Scientist: The target is bacterial large ribosomal subunit protein uL29: MADKKNSSSAKMEDMRTKTDDQLETDLGDLKKEAFNLRFQAATNQLEKPSRMREVRRTIAQIKTLQTERAKAAAAEKA

The starting antibody Fv, numbered sequentially along each chain, is: VH: QITLKESGPTLVKPTQTLTLTCTVSGFSLTENSIHWIRQPPGKALEWLGVIFHDNEKLYNAAFMSRLTITKDNSKNQVVLTMNNMDPVDTATYYCARMTELATGLDYWGQGTLVTVSS VL: DIQMTQSPSSLSASVGDRVTITCKASQDIFLDTAWYQQKPGKAPKLLIYDGNDRFTGVPDRFSGSGYGTDFTFTISSLQPEDIATYFCQQDNLGRLTFGQGTKLEIK

Predicted structure:
């Protein structure tokens, strides 16, 4: 099944086109969404468990990209 | 200044009910969740449960049948009640805060040792 | 329940050494980990949250890394005041589990 691989690759390539400020804003929004989803799970109101997994995965992808950019910036100044 | 402090009895007899109060200061219980954690002497930390900002609760399945967490937002208090105490429940009991934007317990009370013995 | 298997259980190192502690989760927890320092008779103190973010006031020598199931905590240059027990913790939809702890001693 290629759908997950293609979606993840396309999603990551789309993220790479965003600015540092856009990534930081997206990260903040996703963390807020994750908080609300935890709350919904505690109340048995979580209707889309797959959204929680997607949110957690996207947060990790953004943080990976931010780390890559920080390393690249440090290497350029060296 | 953010503080949490556990209070209640330090000695409990087997079968009795333990009631501990966590009194908080420097933040609102309407915006923060409070977790209860215990640590038997010399052993690992054990999560007991959480009460969320909106009064919803999750409990560790191992304690669910005898554990209740409640709160009073206006008094800045969270209360742990654990029924049918046993000597194996001897531990230091902590309350700790987790904010809406972090997955870590950023502030802890100093803990209170509860000894369960005849 | 998600289990956190922490290793080693104890570790002895010299001042200036690089110290590495690992935690393995029994299932994918993404970045939802934290690391704590606990000194005898004291409550744990948060060092690392959200996998790799340092808590306020935590020295740069402390770091976290990993994703999914395998997580690493590192002290880049051990200091005398770092003698403590260290714990990892996972967060899965508000349910927490702690590792067994690593007792760190200085030679």

Colleague: Every structure and binding outcome here is a computed prediction, and nothing is measured.

Scientist: The first step changes heavy-chain leucine 101 to isoleucine and light-chain asparagine 52 to histidine. Leu101, in CDR-H3, grazes target Lys31 and Lys32, while Asn52, in CDR-L2, hydrogen-bonds to target Lys63. True or false: this variant binds less tightly than our reference, the starting design.

Colleague: True, it is predicted to bind less tightly. No reliable pose emerges, so I cannot describe new contacts. Histidine may disrupt the hydrogen bond, but either mutation could be responsible.

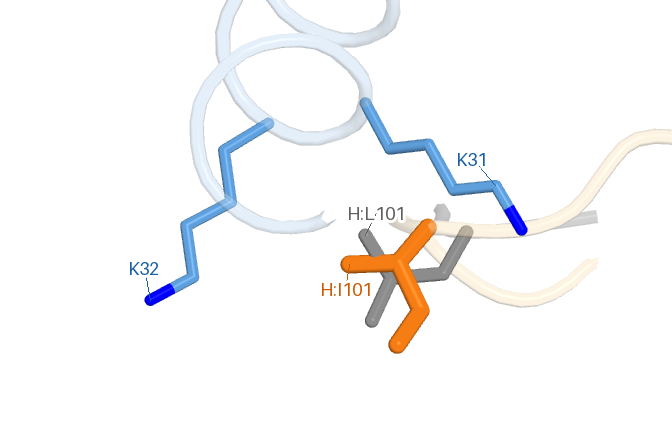
Heavy-chain leucine 101 to isoleucine, with the old side chain gray, the new one orange, and target Lys31 and Lys32 blue. Each close-up shows one of several predicted models, with close polar atoms joined by dashes; the text counts only contacts that most of the models share.

Scientist: Suppose we change heavy-chain glutamate 100 to methionine and light-chain aspartate 28 to alanine. Glu100, in CDR-H3, rests against target Phe35, and Asp28, in CDR-L1, has no lasting contact. What happens to binding?

Colleague: It would probably weaken. The variant's placement is uncertain, and the contacts don't reveal which mutation is at fault. Both remove negative charge, which might matter against a site rich in lysine and arginine.

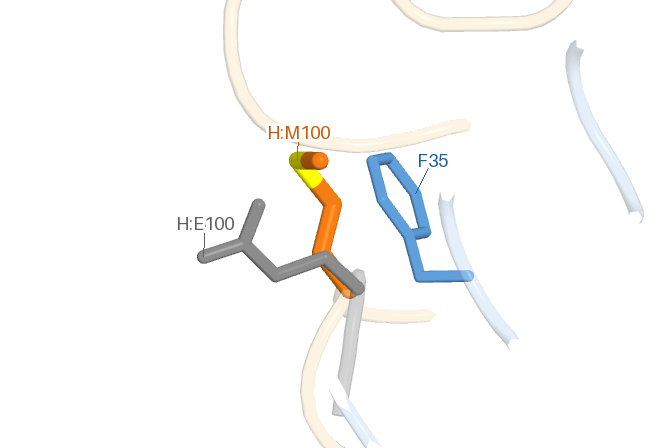
Heavy-chain glutamate 100 to methionine, laid onto the earlier design's pose beside target Phe35.

Scientist: Take light-chain isoleucine 29 to tyrosine with light-chain asparagine 52 to glutamine. Ile29, in CDR-L1, makes a backbone hydrogen bond to target Arg56, and Asn52 bonds to target Lys63. Which way does binding move?

Colleague: Downward in the prediction, with no dependable pose. A bulky tyrosine could shift the loop, or the longer glutamine could misplace its amide, but this pair cannot separate those possibilities.

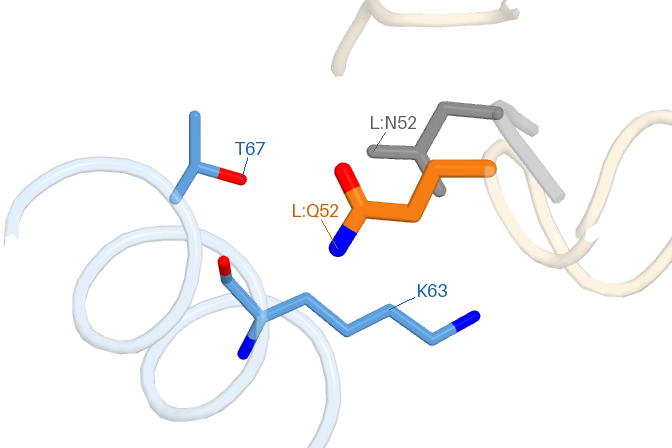
Light-chain asparagine 52 to glutamine, with target Lys63 and Thr67.

Scientist: Now light-chain phenylalanine 30 to tryptophan and light-chain asparagine 92 to tryptophan. Phe30, in CDR-L1, lies against target Arg53, Arg56 and Arg57, and Asn92, in CDR-L3, hydrogen-bonds to Arg56. Is it true that binding weakens?

Colleague: True, weaker binding is predicted, and the complex has no clear arrangement. Two large rings may crowd the space around target Arg56, though neither is tested alone.

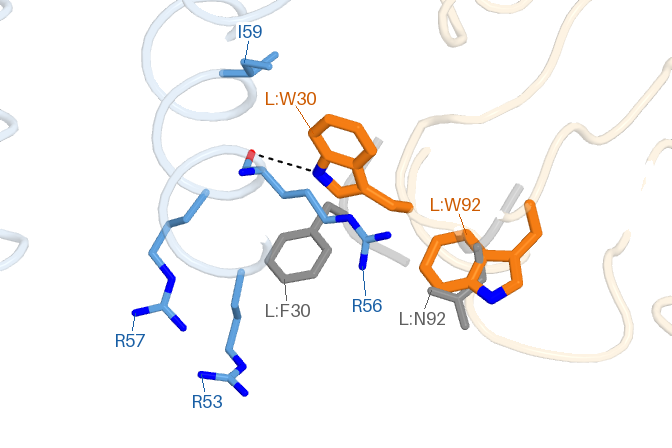
Light-chain phenylalanine 30 to tryptophan and asparagine 92 to tryptophan, with target Arg53, Arg56, Arg57 and Ile59.

Scientist: Suppose we change only light-chain aspartate 32 to asparagine. This CDR-L1 residue forms salt bridges with target Arg38 and Arg56. What would happen?

Colleague: Binding is expected to weaken, and the new contacts are unresolved. Asparagine keeps nearly the same shape but lacks the charge, which suggests that pairing with those arginines is what matters.

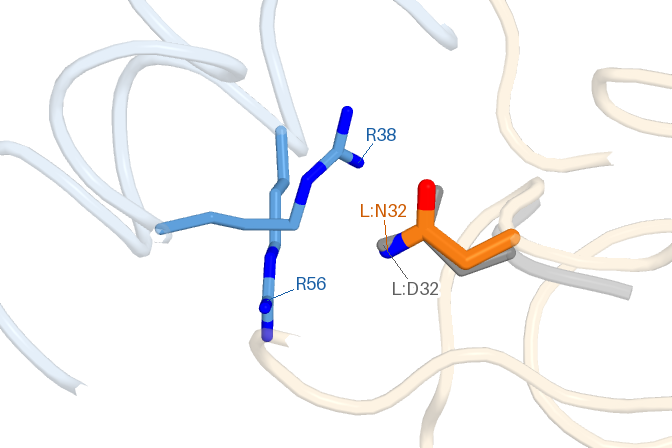
Light-chain aspartate 32 to asparagine, with target Arg38 and Arg56.

Scientist: For heavy-chain leucine 101 to tyrosine, where the leucine only brushes target Lys31 and Lys32, what is the direction of change?

Colleague: There is no clear change in predicted binding. Tyrosine settles against both lysines and target Phe35, but the added contact brings no evident benefit, so the reference keeps leucine.

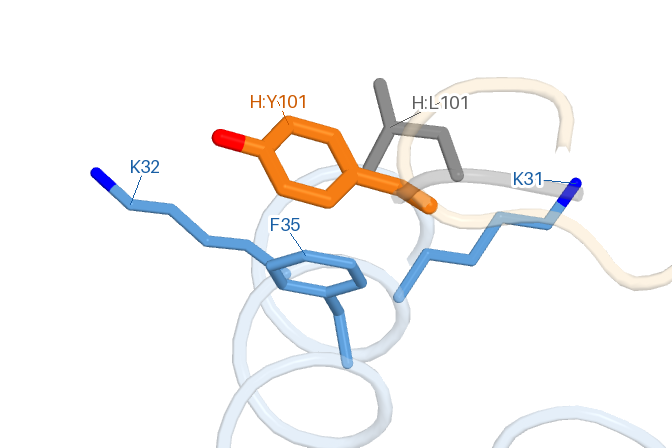
Heavy-chain leucine 101 to tyrosine, with target Lys31, Lys32 and Phe35.

Scientist: Next is heavy-chain glutamate 56 to glutamine, in CDR-H2. The glutamate leans on target Thr43. True or false: binding is looser than in the reference.

Colleague: False; computed binding is roughly equal. Glutamine meets Thr43 too, so that contact seems not to need a charge. The starting design remains the reference.

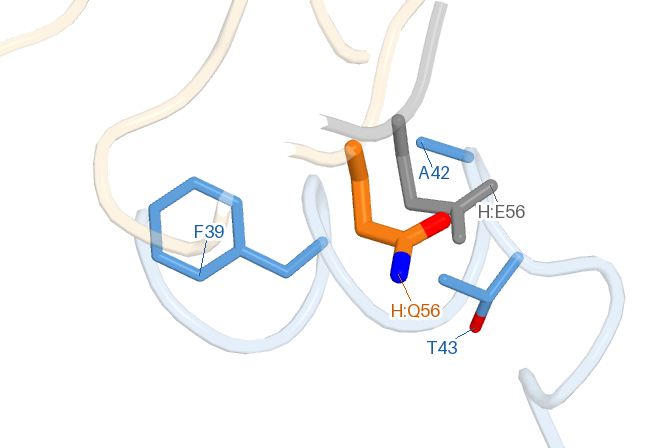
Heavy-chain glutamate 56 to glutamine, with target Phe39, Ala42 and Thr43.

Scientist: Suppose we combine heavy-chain serine 33 to proline with light-chain asparagine 92 to serine. Ser33, in CDR-H1, has no consistent target contact, while Asn92 hydrogen-bonds to target Arg56. What follows?

Colleague: Binding is predicted to improve, and both mutations enter the reference. Ser92 bonds to Arg56 through both backbone and side chain, while Pro33 makes no stable contact. Heavy-chain Phe52 gains target Thr43, heavy-chain His53 and Glu100 loosen from target Phe35, and light-chain Ile29 loses its bond to Arg56. The small serine may accommodate the arginine better, and proline may stiffen its loop, but neither can be credited alone.

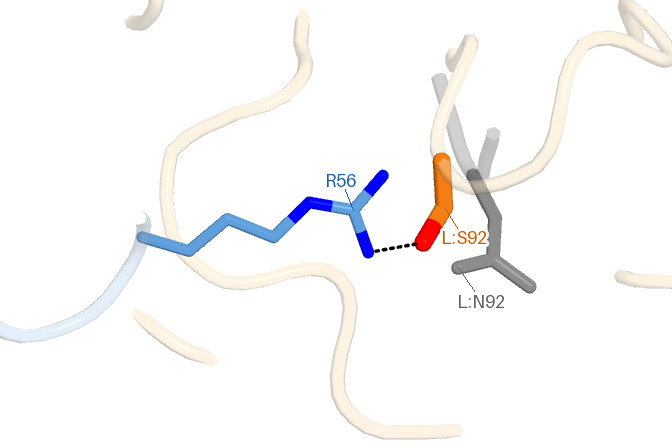
Light-chain asparagine 92 to serine, with target Arg56.

Scientist: Consider heavy-chain histidine 53 to tryptophan, in CDR-H2. The histidine now sits against target Phe39. Does binding go up or down?

Colleague: Neither, according to the prediction. Tryptophan contacts target Phe35 instead, apparently trading one aromatic partner for another. The reference keeps histidine.

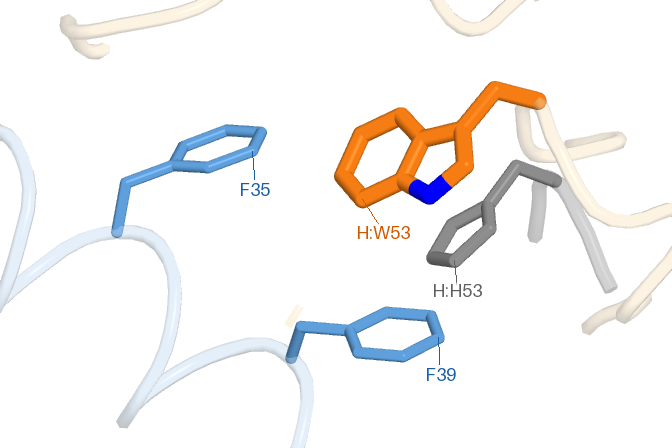
Heavy-chain histidine 53 to tryptophan, with target Phe35 and Phe39.

Scientist: Then heavy-chain threonine 99 to asparagine, at a CDR-H3 position that hardly reaches target Phe35. True or false: this binds less tightly.

Colleague: False; modelled binding is about level. Asparagine is just as marginal a contact, which may explain why, although light-chain Leu31 loses its packing against target Lys63. Threonine stays.

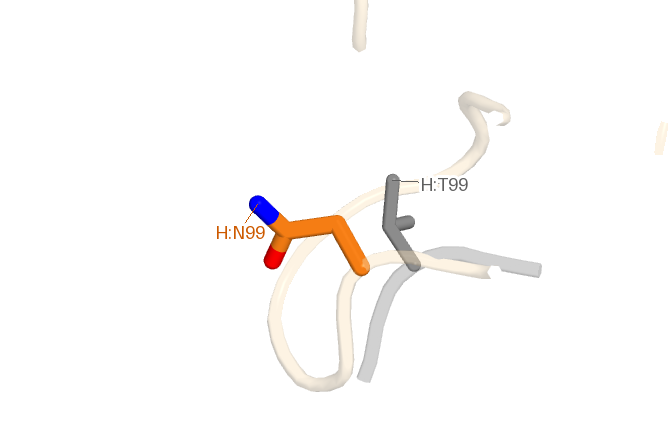
Heavy-chain threonine 99 to asparagine, with no target residue near enough to draw.

Scientist: Suppose we reverse a charge with heavy-chain glutamate 100 to lysine. In this reference the glutamate only skims target Phe35. What would that do?

Colleague: Probably little, as predicted binding is similar. Lysine also skims Phe35, and heavy-chain Phe52 loses target Thr43. Charge here seems unimportant, which argues against blaming this position's lost charge for the earlier methionine pair. The reference is unchanged.

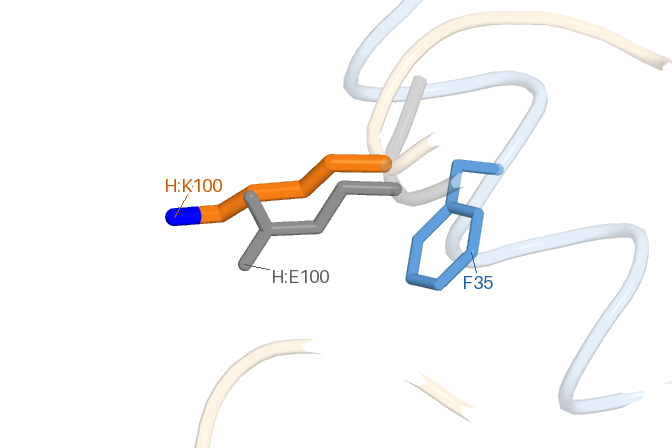
Heavy-chain glutamate 100 to lysine, with target Phe35.

Scientist: For light-chain phenylalanine 30 to leucine, where the ring now rests on target Arg56, which direction does binding take?

Colleague: Downward: predicted binding deteriorates, with no trustworthy pose. Leucine is still hydrophobic, but a flat aromatic face can interact with arginine's charged group, and that may be the missing ingredient.

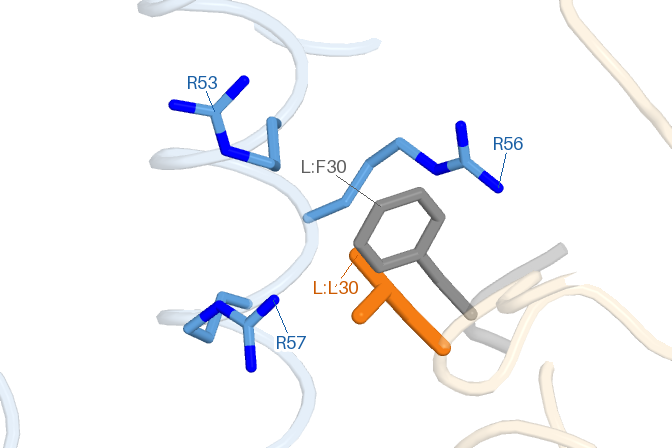
Light-chain phenylalanine 30 to leucine, with target Arg53, Arg56 and Arg57.

Scientist: Light-chain phenylalanine 30 to histidine swaps that ring beside target Arg56 for another. True or false: binding falls below the reference.

Colleague: True, and the predicted drop is large. The pose is again uncertain. Histidine is smaller, more polar and sometimes positively charged, so it plausibly suits clustered arginines poorly. Aromatic character alone appears insufficient.

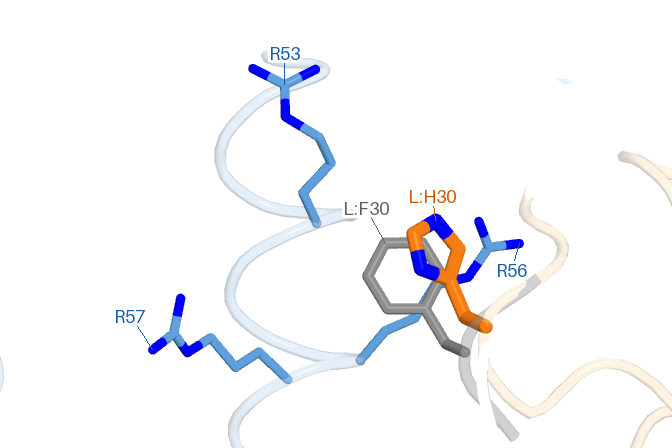
Light-chain phenylalanine 30 to histidine, with target Arg53, Arg56 and Arg57.

Scientist: Suppose we introduce light-chain leucine 31 to arginine. This CDR-L1 leucine touches target Ala60 and Lys63. How would binding respond?

Colleague: It is expected to weaken greatly, and no convincing pose is found. My inference is that arginine spoils a nonpolar contact with Ala60 while bringing positive charge close to Lys63.

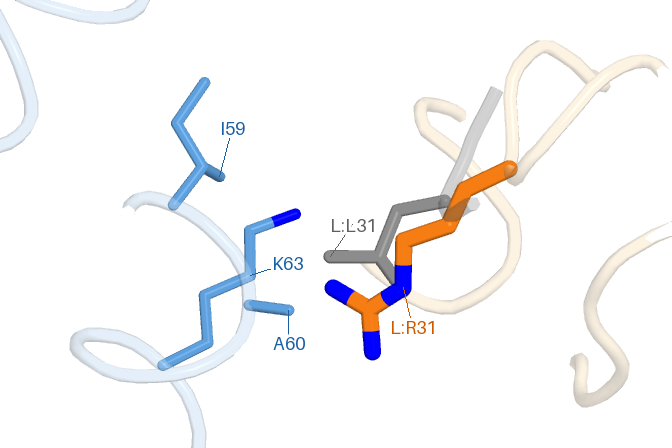
Light-chain leucine 31 to arginine, with target Ile59, Ala60 and Lys63.

Scientist: This step pairs heavy-chain phenylalanine 52 to tyrosine with heavy-chain glutamate 56 to glutamine. Both CDR-H2 residues contact target Thr43, and Phe52 also meets target Phe39. Which way does binding go?

Colleague: Upward: predicted binding improves, and this becomes the reference. Both residues keep those contacts, Gln56 adds a hydrogen bond to target Gln45, and light-chain Leu93 picks up target Met52. The new bond may help. Glutamine alone makes little difference in the starting design and tyrosine is never tested alone, so the credit stays with the pair.

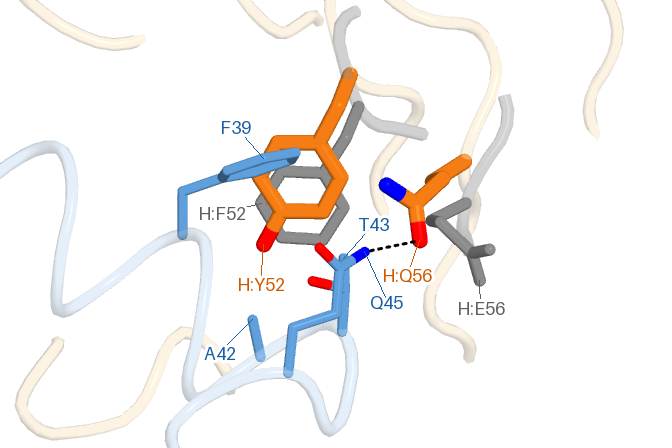
Heavy-chain phenylalanine 52 to tyrosine and glutamate 56 to glutamine, with target Phe39, Ala42, Thr43 and Gln45.

Scientist: Heavy-chain leucine 101 to tyrosine comes up again, with the leucine now lying against target Lys32. True or false: it binds less tightly than this reference.

Colleague: False; it is predicted to bind more tightly and is carried forward. Tyrosine spans target Lys32 and Phe35, although light-chain Leu93 loses target Met52. Ring-to-ring packing may contribute, but tyrosine also reaches Phe35 in the starting design without benefit, so its value seems to depend on the intervening mutations.

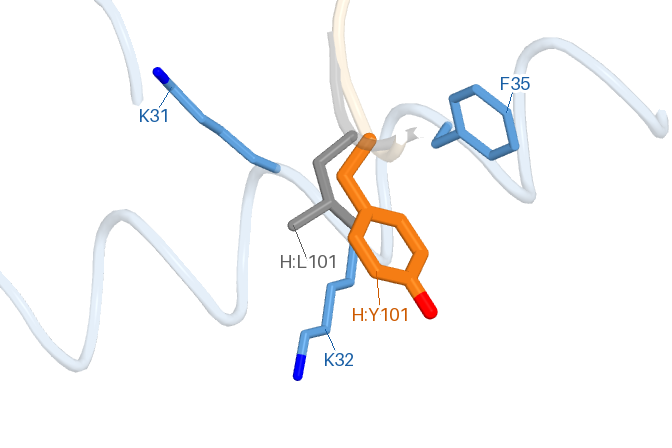
Heavy-chain leucine 101 to tyrosine, with target Lys32 and Phe35.

Scientist: Suppose we change heavy-chain alanine 102 to aspartate. This CDR-H3 alanine lightly touches target Phe35 and Arg38. What happens?

Colleague: Modelled binding weakens, so alanine stays. Aspartate forms a salt bridge with target Lys31. Heavy-chain Gln56 and Tyr101 gain target Phe39 and Lys31 respectively, and light-chain Leu93 regains target Met52, while heavy-chain His53 loses Phe39. These contacts don't readily explain the decline. Perhaps stripping water from the aspartate costs more than it returns, since light-chain Asp50 and Asp53 already pair with that lysine.

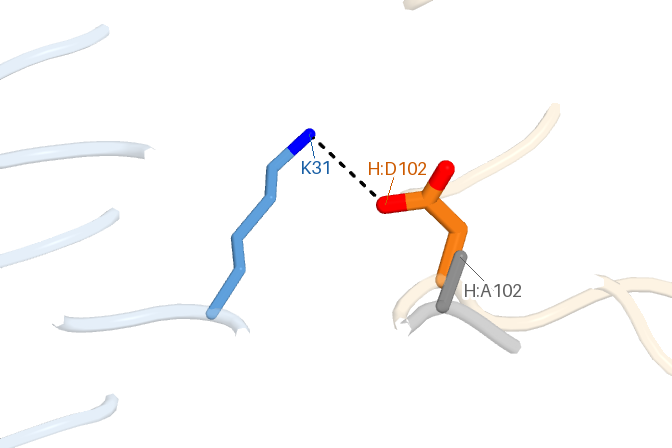
Heavy-chain alanine 102 to aspartate, with target Lys31.

Scientist: For heavy-chain leucine 58 to alanine, where the CDR-H2 leucine sits against target Ala42, what is the direction of change?

Colleague: Upward: computed binding improves, and alanine joins the reference. It still touches Ala42, while heavy-chain Pro33 gains target Phe35, heavy-chain Gln56 gains target Phe39, and light-chain Phe30 gains target Arg57. Removing bulk may let the whole interface sit closer.

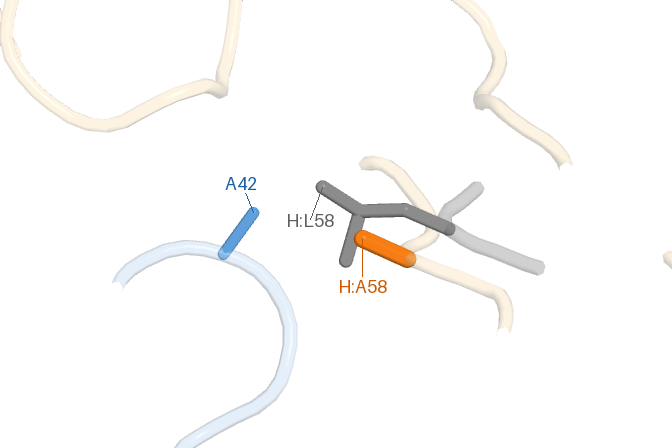
Heavy-chain leucine 58 to alanine, with target Ala42.

Scientist: Which design is best overall?

Colleague: This latest reference, predicted to bind far better than the start, with a confidently modelled interface. It carries heavy-chain Pro33, Tyr52, Gln56, Ala58 and Tyr101, plus light-chain Ser92: VH: QITLKESGPTLVKPTQTLTLTCTVSGFSLTENPIHWIRQPPGKALEWLGVIYHDNQKAYNAAFMSRLTITKDNSKNQVVLTMNNMDPVDTATYYCARMTEYATGLDYWGQGTLVTVSS VL: DIQMTQSPSSLSASVGDRVTITCKASQDIFLDTAWYQQKPGKAPKLLIYDGNDRFTGVPDRFSGSGYGTDFTFTISSLQPEDIATYFCQQDSLGRLTFGQGTKLEIK

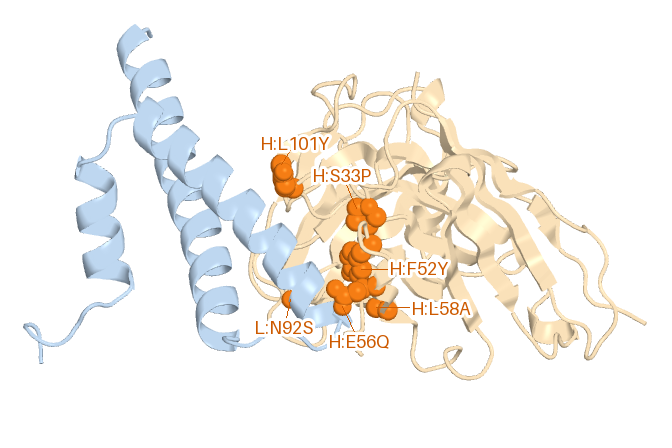
The whole final complex, with the target pale blue, the binder pale orange and side chains that differ from the start as orange spheres.

Scientist: So what does this target want from a binder?

Colleague: The predictions favor an acidic light chain facing the target's basic residues. Light-chain Asp32 pairs with target Arg38 and Arg56, and light-chain Asp50 and Asp53 engage target Lys31 and Lys63. Around them, the light chain offers a phenyl ring at 30 for the arginines, a nonpolar leucine at 31 for target Ala60, and compact hydrogen-bonding residues at 52 and 92.

On the heavy chain, they favor aromatic residues at 52, 53 and 101 against target Phe39 and Phe35, a neutral amide at 56 for target Gln45, and a small residue at 58 against target Ala42. The gains involving heavy-chain Pro33, Tyr52 and Gln56 and light-chain Ser92 come only from paired mutations.

They disfavor neutralizing light-chain Asp32, replacing light-chain Phe30, and placing arginine at light-chain 31 or aspartate at heavy-chain 102. An extra salt bridge or a larger side chain does not guarantee better predicted binding, so each needs judging alongside its neighbors.